# Exploring a nanobody against a Bacteroidota rhodanese domain

Our target is a rhodanese domain-containing protein from Bacteroidota.

Target sequence: METKMLISRKGVAYQVEGIAVPEVLDLLREPVNFFDVREPKDYSLAAVDHPSLQNIPILTLLEKLESFDRNQKYLIVDMDGTLAWKAANMLLYNDFRDVHFIAGGMIQWKNSGQPIKGRLADLLSDCHDGSSCGGCSCGCND

Starting nanobody, numbered sequentially like the target: QVQLVESGGGLVQVGGSLRLSCVVSGSISRIITLGWYRQAPGKRREMVADILVDSYLFYAGSVKGRFTISRDNAKKTSYLQMNNVKPEDTGVYYCRLDSSGIYWGQGTQVTVSS

This is the structural model for those sequences.
Amino acid sequence: METKMLISRKGVAYQVEGIAVPEVLDLLREPVNFFDVREPKDYSLAAVDHPSLQNIPILTLLEKLESFDRNQKYLIVDMDGTLAWKAANMLLYNDFRDVHFIAGGMIQWKNSGQPIKGRLADLLSDCHDGSSCGGCSCGCND
Amino acid sequence: QVQLVESGGGLVQVGGSLRLSCVVSGSISRIITLGWYRQAPGKRREMVADILVDSYLFYAGSVKGRFTISRDNAKKTSYLQMNNVKPEDTGVYYCRLDSSGIYWGQGTQVTVSS
């Protein structure tokens, strides 16, 4: 099932596709601003384990937008890609030139065998589509 | 305790209009997103419309130009105005809040009949 998503504050439509983990790994071999846009509480529970990752909550990103260089490369991640997609489109709308996000978020990163960190890292190894939902926020409620 | 209560669903004729409301109650931090998702029988839940912080509006391509999302921050209420409805708009409509967690309402049924 496909959903087309459009941003229309000023009538401008944006469509950005997430990139798959193999492409993410290639991107991370070069300088990139790698942001997890979730709130610190969610970030601290489980996050991508990569030295370049920074937690820049989306509210902070919006408040300090002018302090980021629009010509640099950005890679955005969240839990499942939904907030990251919105953040990426918001950046593109504000004339950021090179913005990507991880398709499927941290969940897809983990499911592709890549490392995660945090207090709930081991618990998320048991969480996938619809099989276990005890206290997990990774989309188990679908 | 955060609760989301949808209302305004029901039966509507093709080409007709319906307005959905979602009231957020309880103690919440700043709203990151407050929007609408829908699920048709046998399909996955999909975004219909959403607002990021008050500034950025998102619509599914299939509803663009027909549906309008809005928000009353004083009442902590989101609205989805559904115009020119089609049979494919049939489904359960869920309010979704992203704040310091993700919260869902119980859903309200919308049925489009000819």

Every structure and binding outcome here comes from a computed prediction, and none from a laboratory measurement.

## D98→G

We begin with D98→G in the binder's CDR3, and predicted affinity falls. The aspartate only brushes the target's L83, and glycine finds no lasting partner. The nanobody shifts, gaining contacts with the target's L83 and K86 through other residues, while its I32 leaves target L59 and its Y56 lets go of target Y93 and N94. That rearrangement may be the real cost. The starting design remains our baseline.

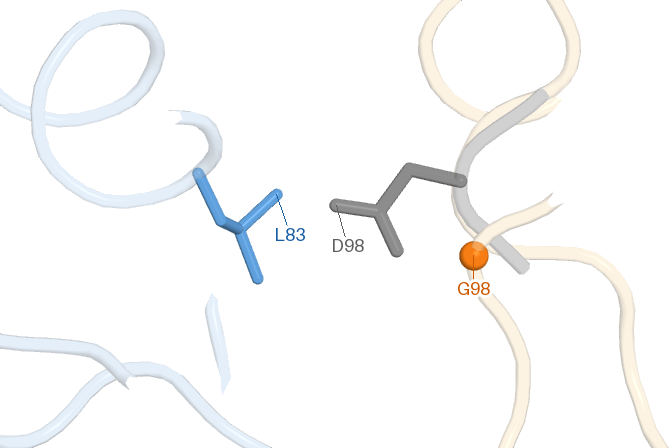
D98→G beside the target's L83, with the old side chain in gray, the new one in orange and target residues in blue. These views use one predicted model apiece and draw its polar contacts as dashes; the text follows the consensus of the predictions, so the two can differ.

## L57→Y + D98→Y

With L57→Y in CDR2 and D98→Y in CDR3, the modelled interaction gets stronger. The binder's Y98 now rests against the target's L83, and a ring plausibly suits that leucine better than a carboxylate does. Y57 has no stable partner, and the binder's F58 leaves target I7 as the pose moves. Y98 is the tempting explanation, but we cannot separate the replacements. Both enter the baseline.

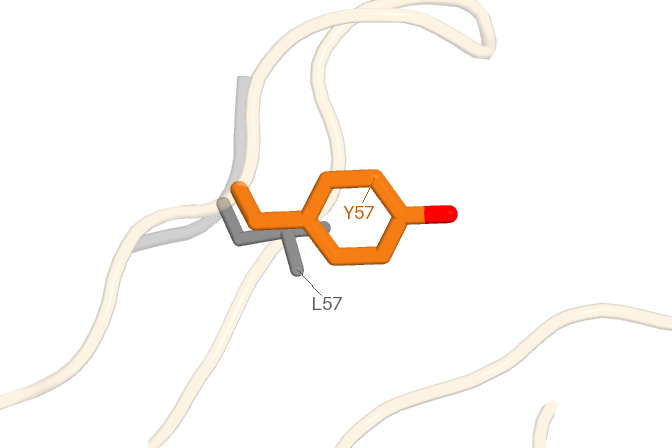
L57→Y, with no target residue near enough to be drawn.

## V53→G

Now take V53→G, in CDR2. Predicted affinity rises. In the baseline, the valine lies against the target's L62, whereas glycine merely grazes target L59. Losing a hydrophobic contact does not explain a gain. The pose changes, so perhaps glycine lets the loop settle more comfortably. We carry G53 forward.

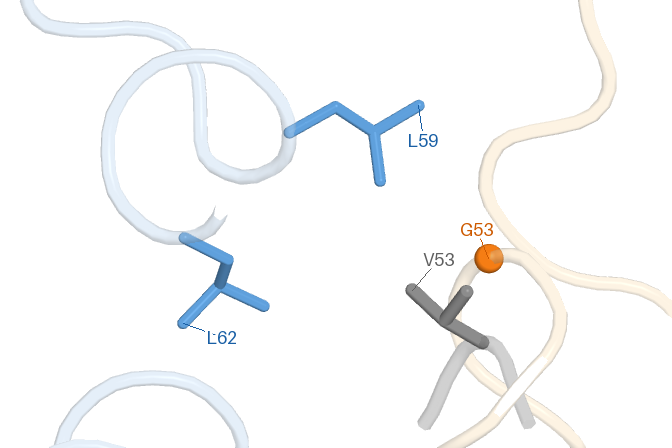
V53→G near the target's L59 and L62.

## R30→V + Y98→T

Pairing R30→V in CDR1 with Y98→T weakens the modelled interaction. The binder's arginine does double duty: it lies along the target's L59 and forms a salt bridge with target E63. Valine is too short and uncharged to do the same, and threonine loses the hold on target L83. In the shifted pose, new contacts form with the target's K86, but the binder's positive R96 also approaches that lysine. We keep the baseline.

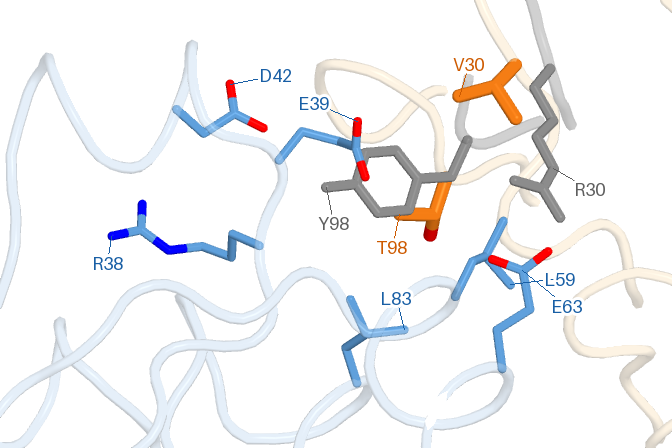
R30→V + Y98→T with the target's E39, L59, E63 and L83.

## D50→Q + L52→I

Next comes D50→Q + L52→I, both in CDR2, and predicted affinity falls sharply. In the baseline, the binder's D50 forms a salt bridge with the target's K86, and its L52 nestles against target I58 and L62. Glutamine removes the charge, and isoleucine moves the branch closer to the backbone. Either could matter, but the mutant has no reliable placement to inspect. We leave both behind.

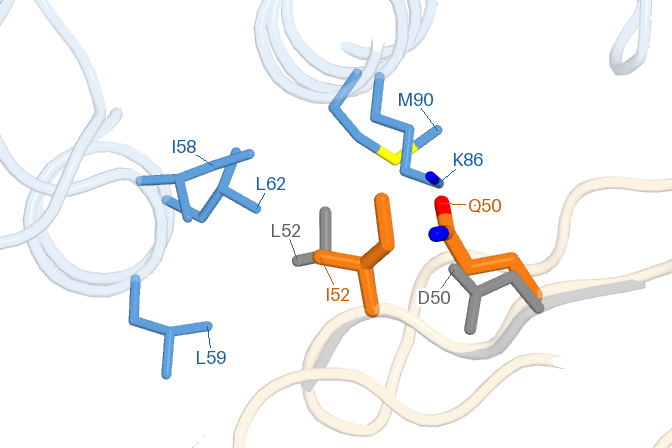
D50→Q + L52→I laid onto the baseline pose, near the target's I58, L62 and K86.

## R30→K + Y98→S

For R30→K + Y98→S, the modelled interaction gets weaker. Lysine keeps the positive charge, yet pairs with the target's E39, giving up target E63 and L59. Serine loses target L83. Other binder residues pick up both leucines as the pose shifts, but that apparently falls short. Notice that keeping a charge need not keep its partner. The baseline stands.

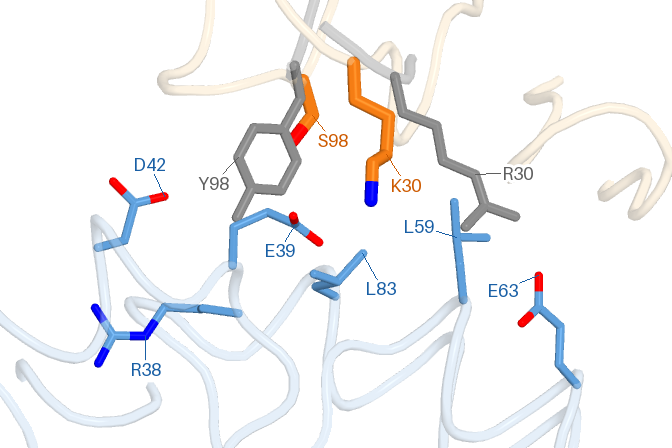
R30→K + Y98→S among the target's E39, L59, E63 and L83.

## R30→M + Y59→L

R30→M, together with Y59→L in CDR2, leaves predicted affinity about level. Methionine still lies along the target's L59, though the salt bridge is gone. The binder's new leucine touches target I7 and makes a backbone hydrogen bond with target M5, where tyrosine only skimmed target K4. Either the salt bridge is dispensable or the new contacts make up for it. We adopt neither replacement.

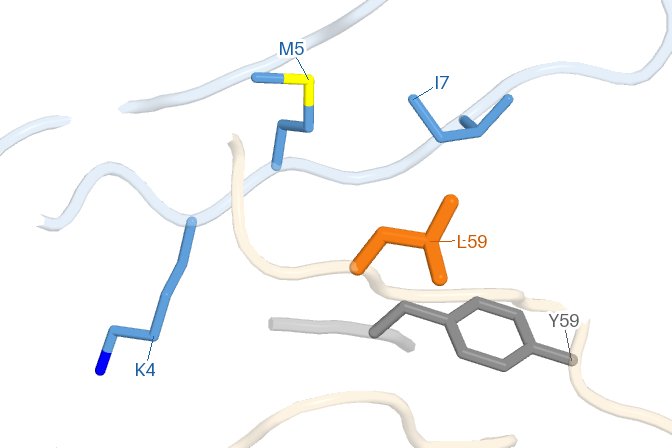
Y59→L beside the target's K4, M5 and I7.

## D50→W + G53→Y + F58→D

Here CDR2 takes D50→W + G53→Y + F58→D. The modelled interaction becomes much weaker, and no trustworthy pose emerges. Tryptophan cannot form the salt bridge with the target's K86, and tyrosine adds bulk where glycine was favored. Aspartate puts a charge where the binder's F58 covers target W85, K86 and M90. Any of these could be responsible, and none is kept.

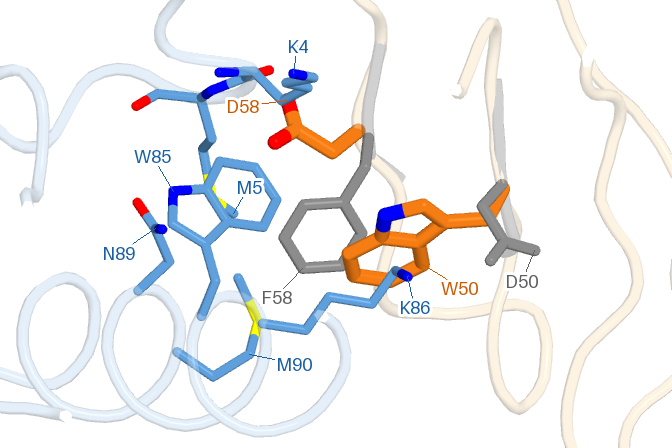
D50→W and F58→D overlaid on the baseline pose, with the target's W85, K86 and M90.

## R30→N + Y98→Q

Predicted affinity under R30→N + Y98→Q falls. Glutamine still reaches the target's L83, but asparagine loses target L59 and E63 and only brushes target E39. As the nanobody moves, its I32 also leaves that L59, while its L52 arrives there. Touching L83 is evidently not enough to protect this mutant, so the baseline stays.

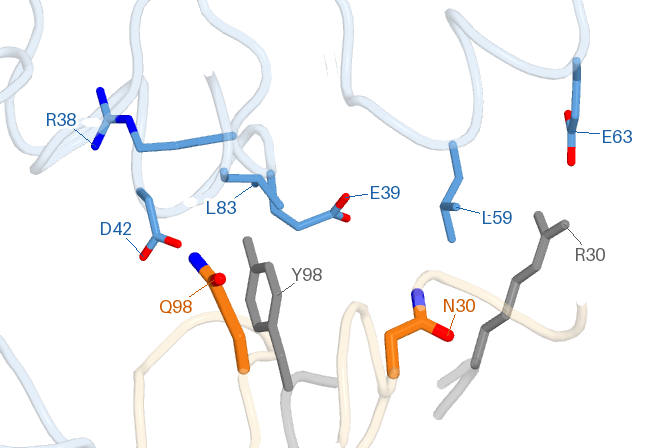
R30→N + Y98→Q shown with the target's E39, L59, E63 and L83.

## R30→Y + L52→F + Y98→W

Consider R30→Y + L52→F + Y98→W, an aromatic replacement in each CDR. Predicted affinity drops steeply. The original side chains meet the target's L59 and E63, its I58 and L62, and its L83, respectively. Bulkier rings may crowd these helical surfaces, and tyrosine gives up the positive charge. Without a dependable pose, that remains a guess. We return to the baseline.

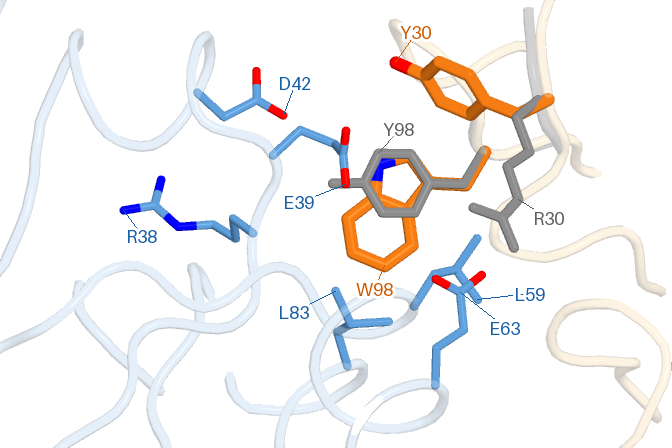
R30→Y and Y98→W placed on the baseline pose, near the target's L59, E63 and L83.

## I32→M + D50→F + Y98→H

Combining I32→M in CDR1 with D50→F and Y98→H makes the modelled interaction far weaker, leaving the nanobody's position uncertain. The binder's I32 normally sits against the target's E39 and L59, and methionine is a floppier substitute. Histidine offers target L83 a smaller, more polar ring. Once again the charge facing target K86 disappears, which is suspicious but not isolated. Nothing carries forward.

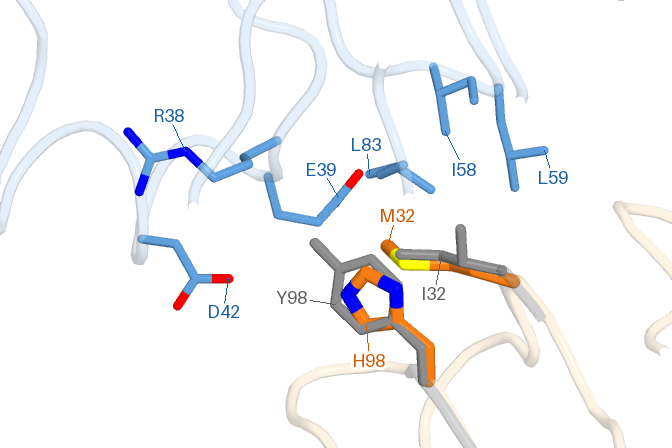
I32→M and Y98→H set onto the baseline pose, with the target's E39, L59 and L83.

## Y57→F

With Y57→F alone, predicted affinity hardly moves. The binder's tyrosine only grazes the target's M5, and phenylalanine has no consistent contact. The hydroxyl seems to contribute little at this edge of the interface. Y57 stays in the baseline.

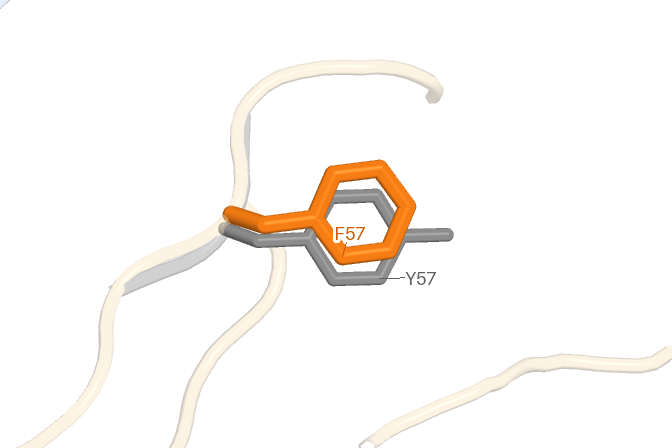
Y57→F, with no target residue close enough to appear.

## L52→E

The single replacement L52→E greatly weakens the modelled interaction, and no convincing pose remains. This time we can assign the effect to one position. The binder's leucine sits against the target's I58 and L62, where a carboxylate would probably shed water without finding a compensating charge. We keep the leucine.

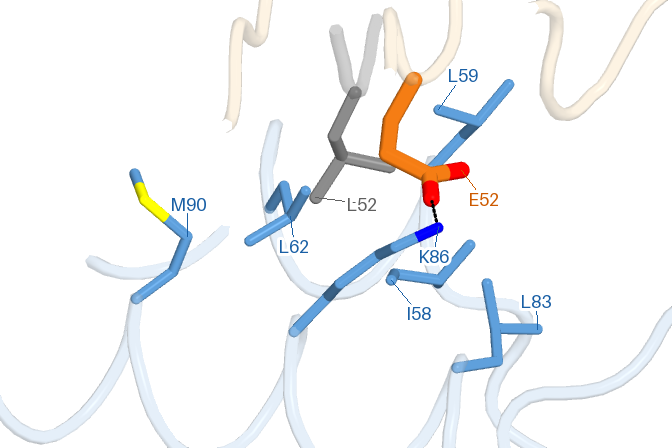
L52→E facing the target's I58, L59, L62 and M90.

## F58→Y

What about F58→Y? Predicted affinity is essentially unchanged. The binder's ring stays on the target's W85 and K86, trades target M90 for N89 in a shifted pose, and gains a hydrogen bond to the backbone of that K86. An extra hydrogen bond need not pay, since its partners must give up bonds to water. The baseline retains F58.

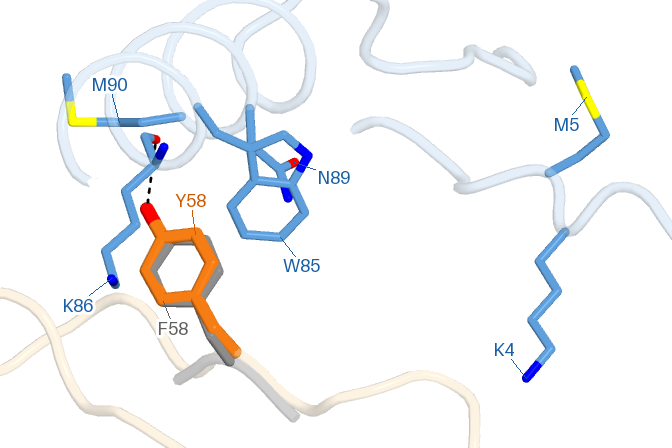
F58→Y against the target's W85, K86, N89 and M90.

## L52→Y + Y56→S

When we make L52→Y + Y56→S in CDR2, predicted affinity plunges. Tyrosine brings a larger, partly polar group to the target's I58 and L62. Serine removes the ring that covers target L62 and M90. Crowding and lost hydrophobic cover are both plausible, but the pose is too uncertain to distinguish them. The baseline holds.

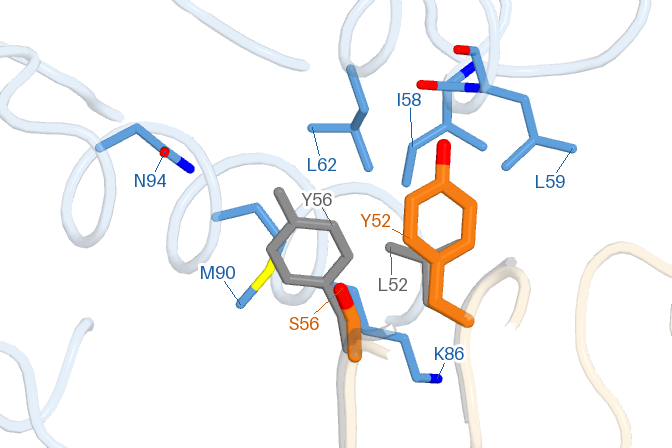
L52→Y + Y56→S superimposed on the baseline pose, near the target's I58, L62 and M90.

## S29→G + Y56→F + F58→M

With S29→G in CDR1 and Y56→F + F58→M in CDR2, the modelled interaction gets stronger. Binder position 29 has no steady partner before or after. F56 leaves the target's L62 and lies across its N89, M90 and Y93, while M58 keeps target W85 and K86 but releases M90.

The nanobody shifts, too. Its L52 moves from target L62 to M90, its framework Y37 hydrogen-bonds to target K86, and its R96 comes near that like charge. Hydrophobic side chains may fit this helix better in the new arrangement, though no replacement can claim the gain alone. All three join the baseline.

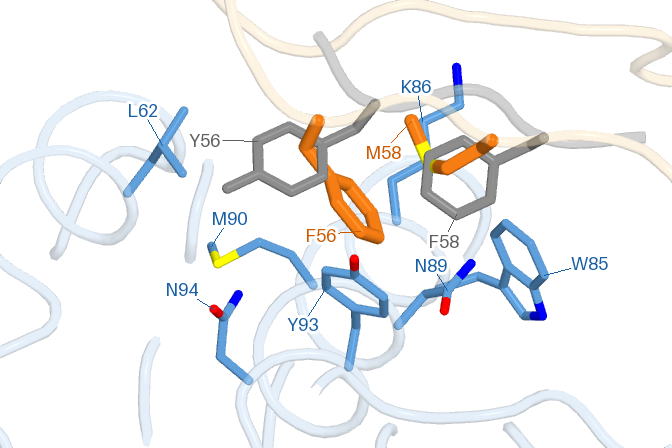
Y56→F and F58→M with the target's L62, W85, K86, N89, M90 and Y93.

## The resulting design

That mutant is our best overall, with a confidently modelled interface and predicted affinity far above the start. It carries S29→G + V53→G + Y56→F + L57→Y + F58→M + D98→Y.

Final sequence: QVQLVESGGGLVQVGGSLRLSCVVSGSIGRIITLGWYRQAPGKRREMVADILGDSFYMYAGSVKGRFTISRDNAKKTSYLQMNNVKPEDTGVYYCRLYSSGIYWGQGTQVTVSS

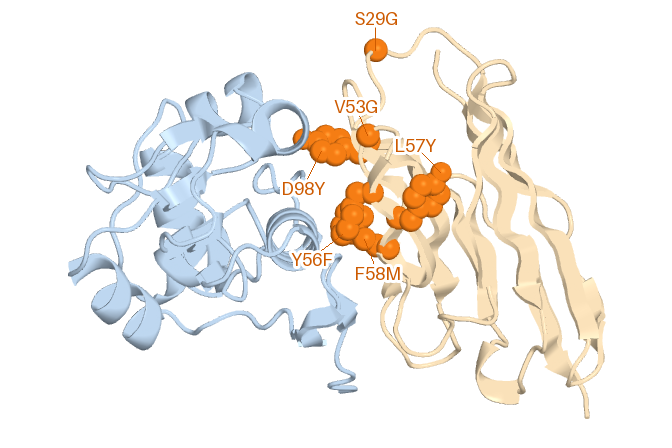
The whole final complex, with the target in pale blue, the binder in pale orange and side chains that differ from the start as orange spheres.

## What this target wants

The predictions favor hydrophobic cover for the target's helices. On the binder, that means leucine at 52 against target I58 and M90, a ring at 56 over target M90 and Y93, and methionine or a ring at 58 on target W85 and K86. The best design also has I32 on target L59 and Y98 on target L83.

They favor aspartate at binder position 50, paired with target K86, although it is never changed alone. Position 30 appears to suit a long side chain that reaches target L59, with arginine also engaging target E63. Glycine is preferred at 53, while 57 accepts tyrosine or phenylalanine.

Above all, the predictions argue against a negative charge at binder position 52. More tentatively, they warn against reshaping that leucine, removing the charge at 50, or putting small side chains at 30, 56 or 98.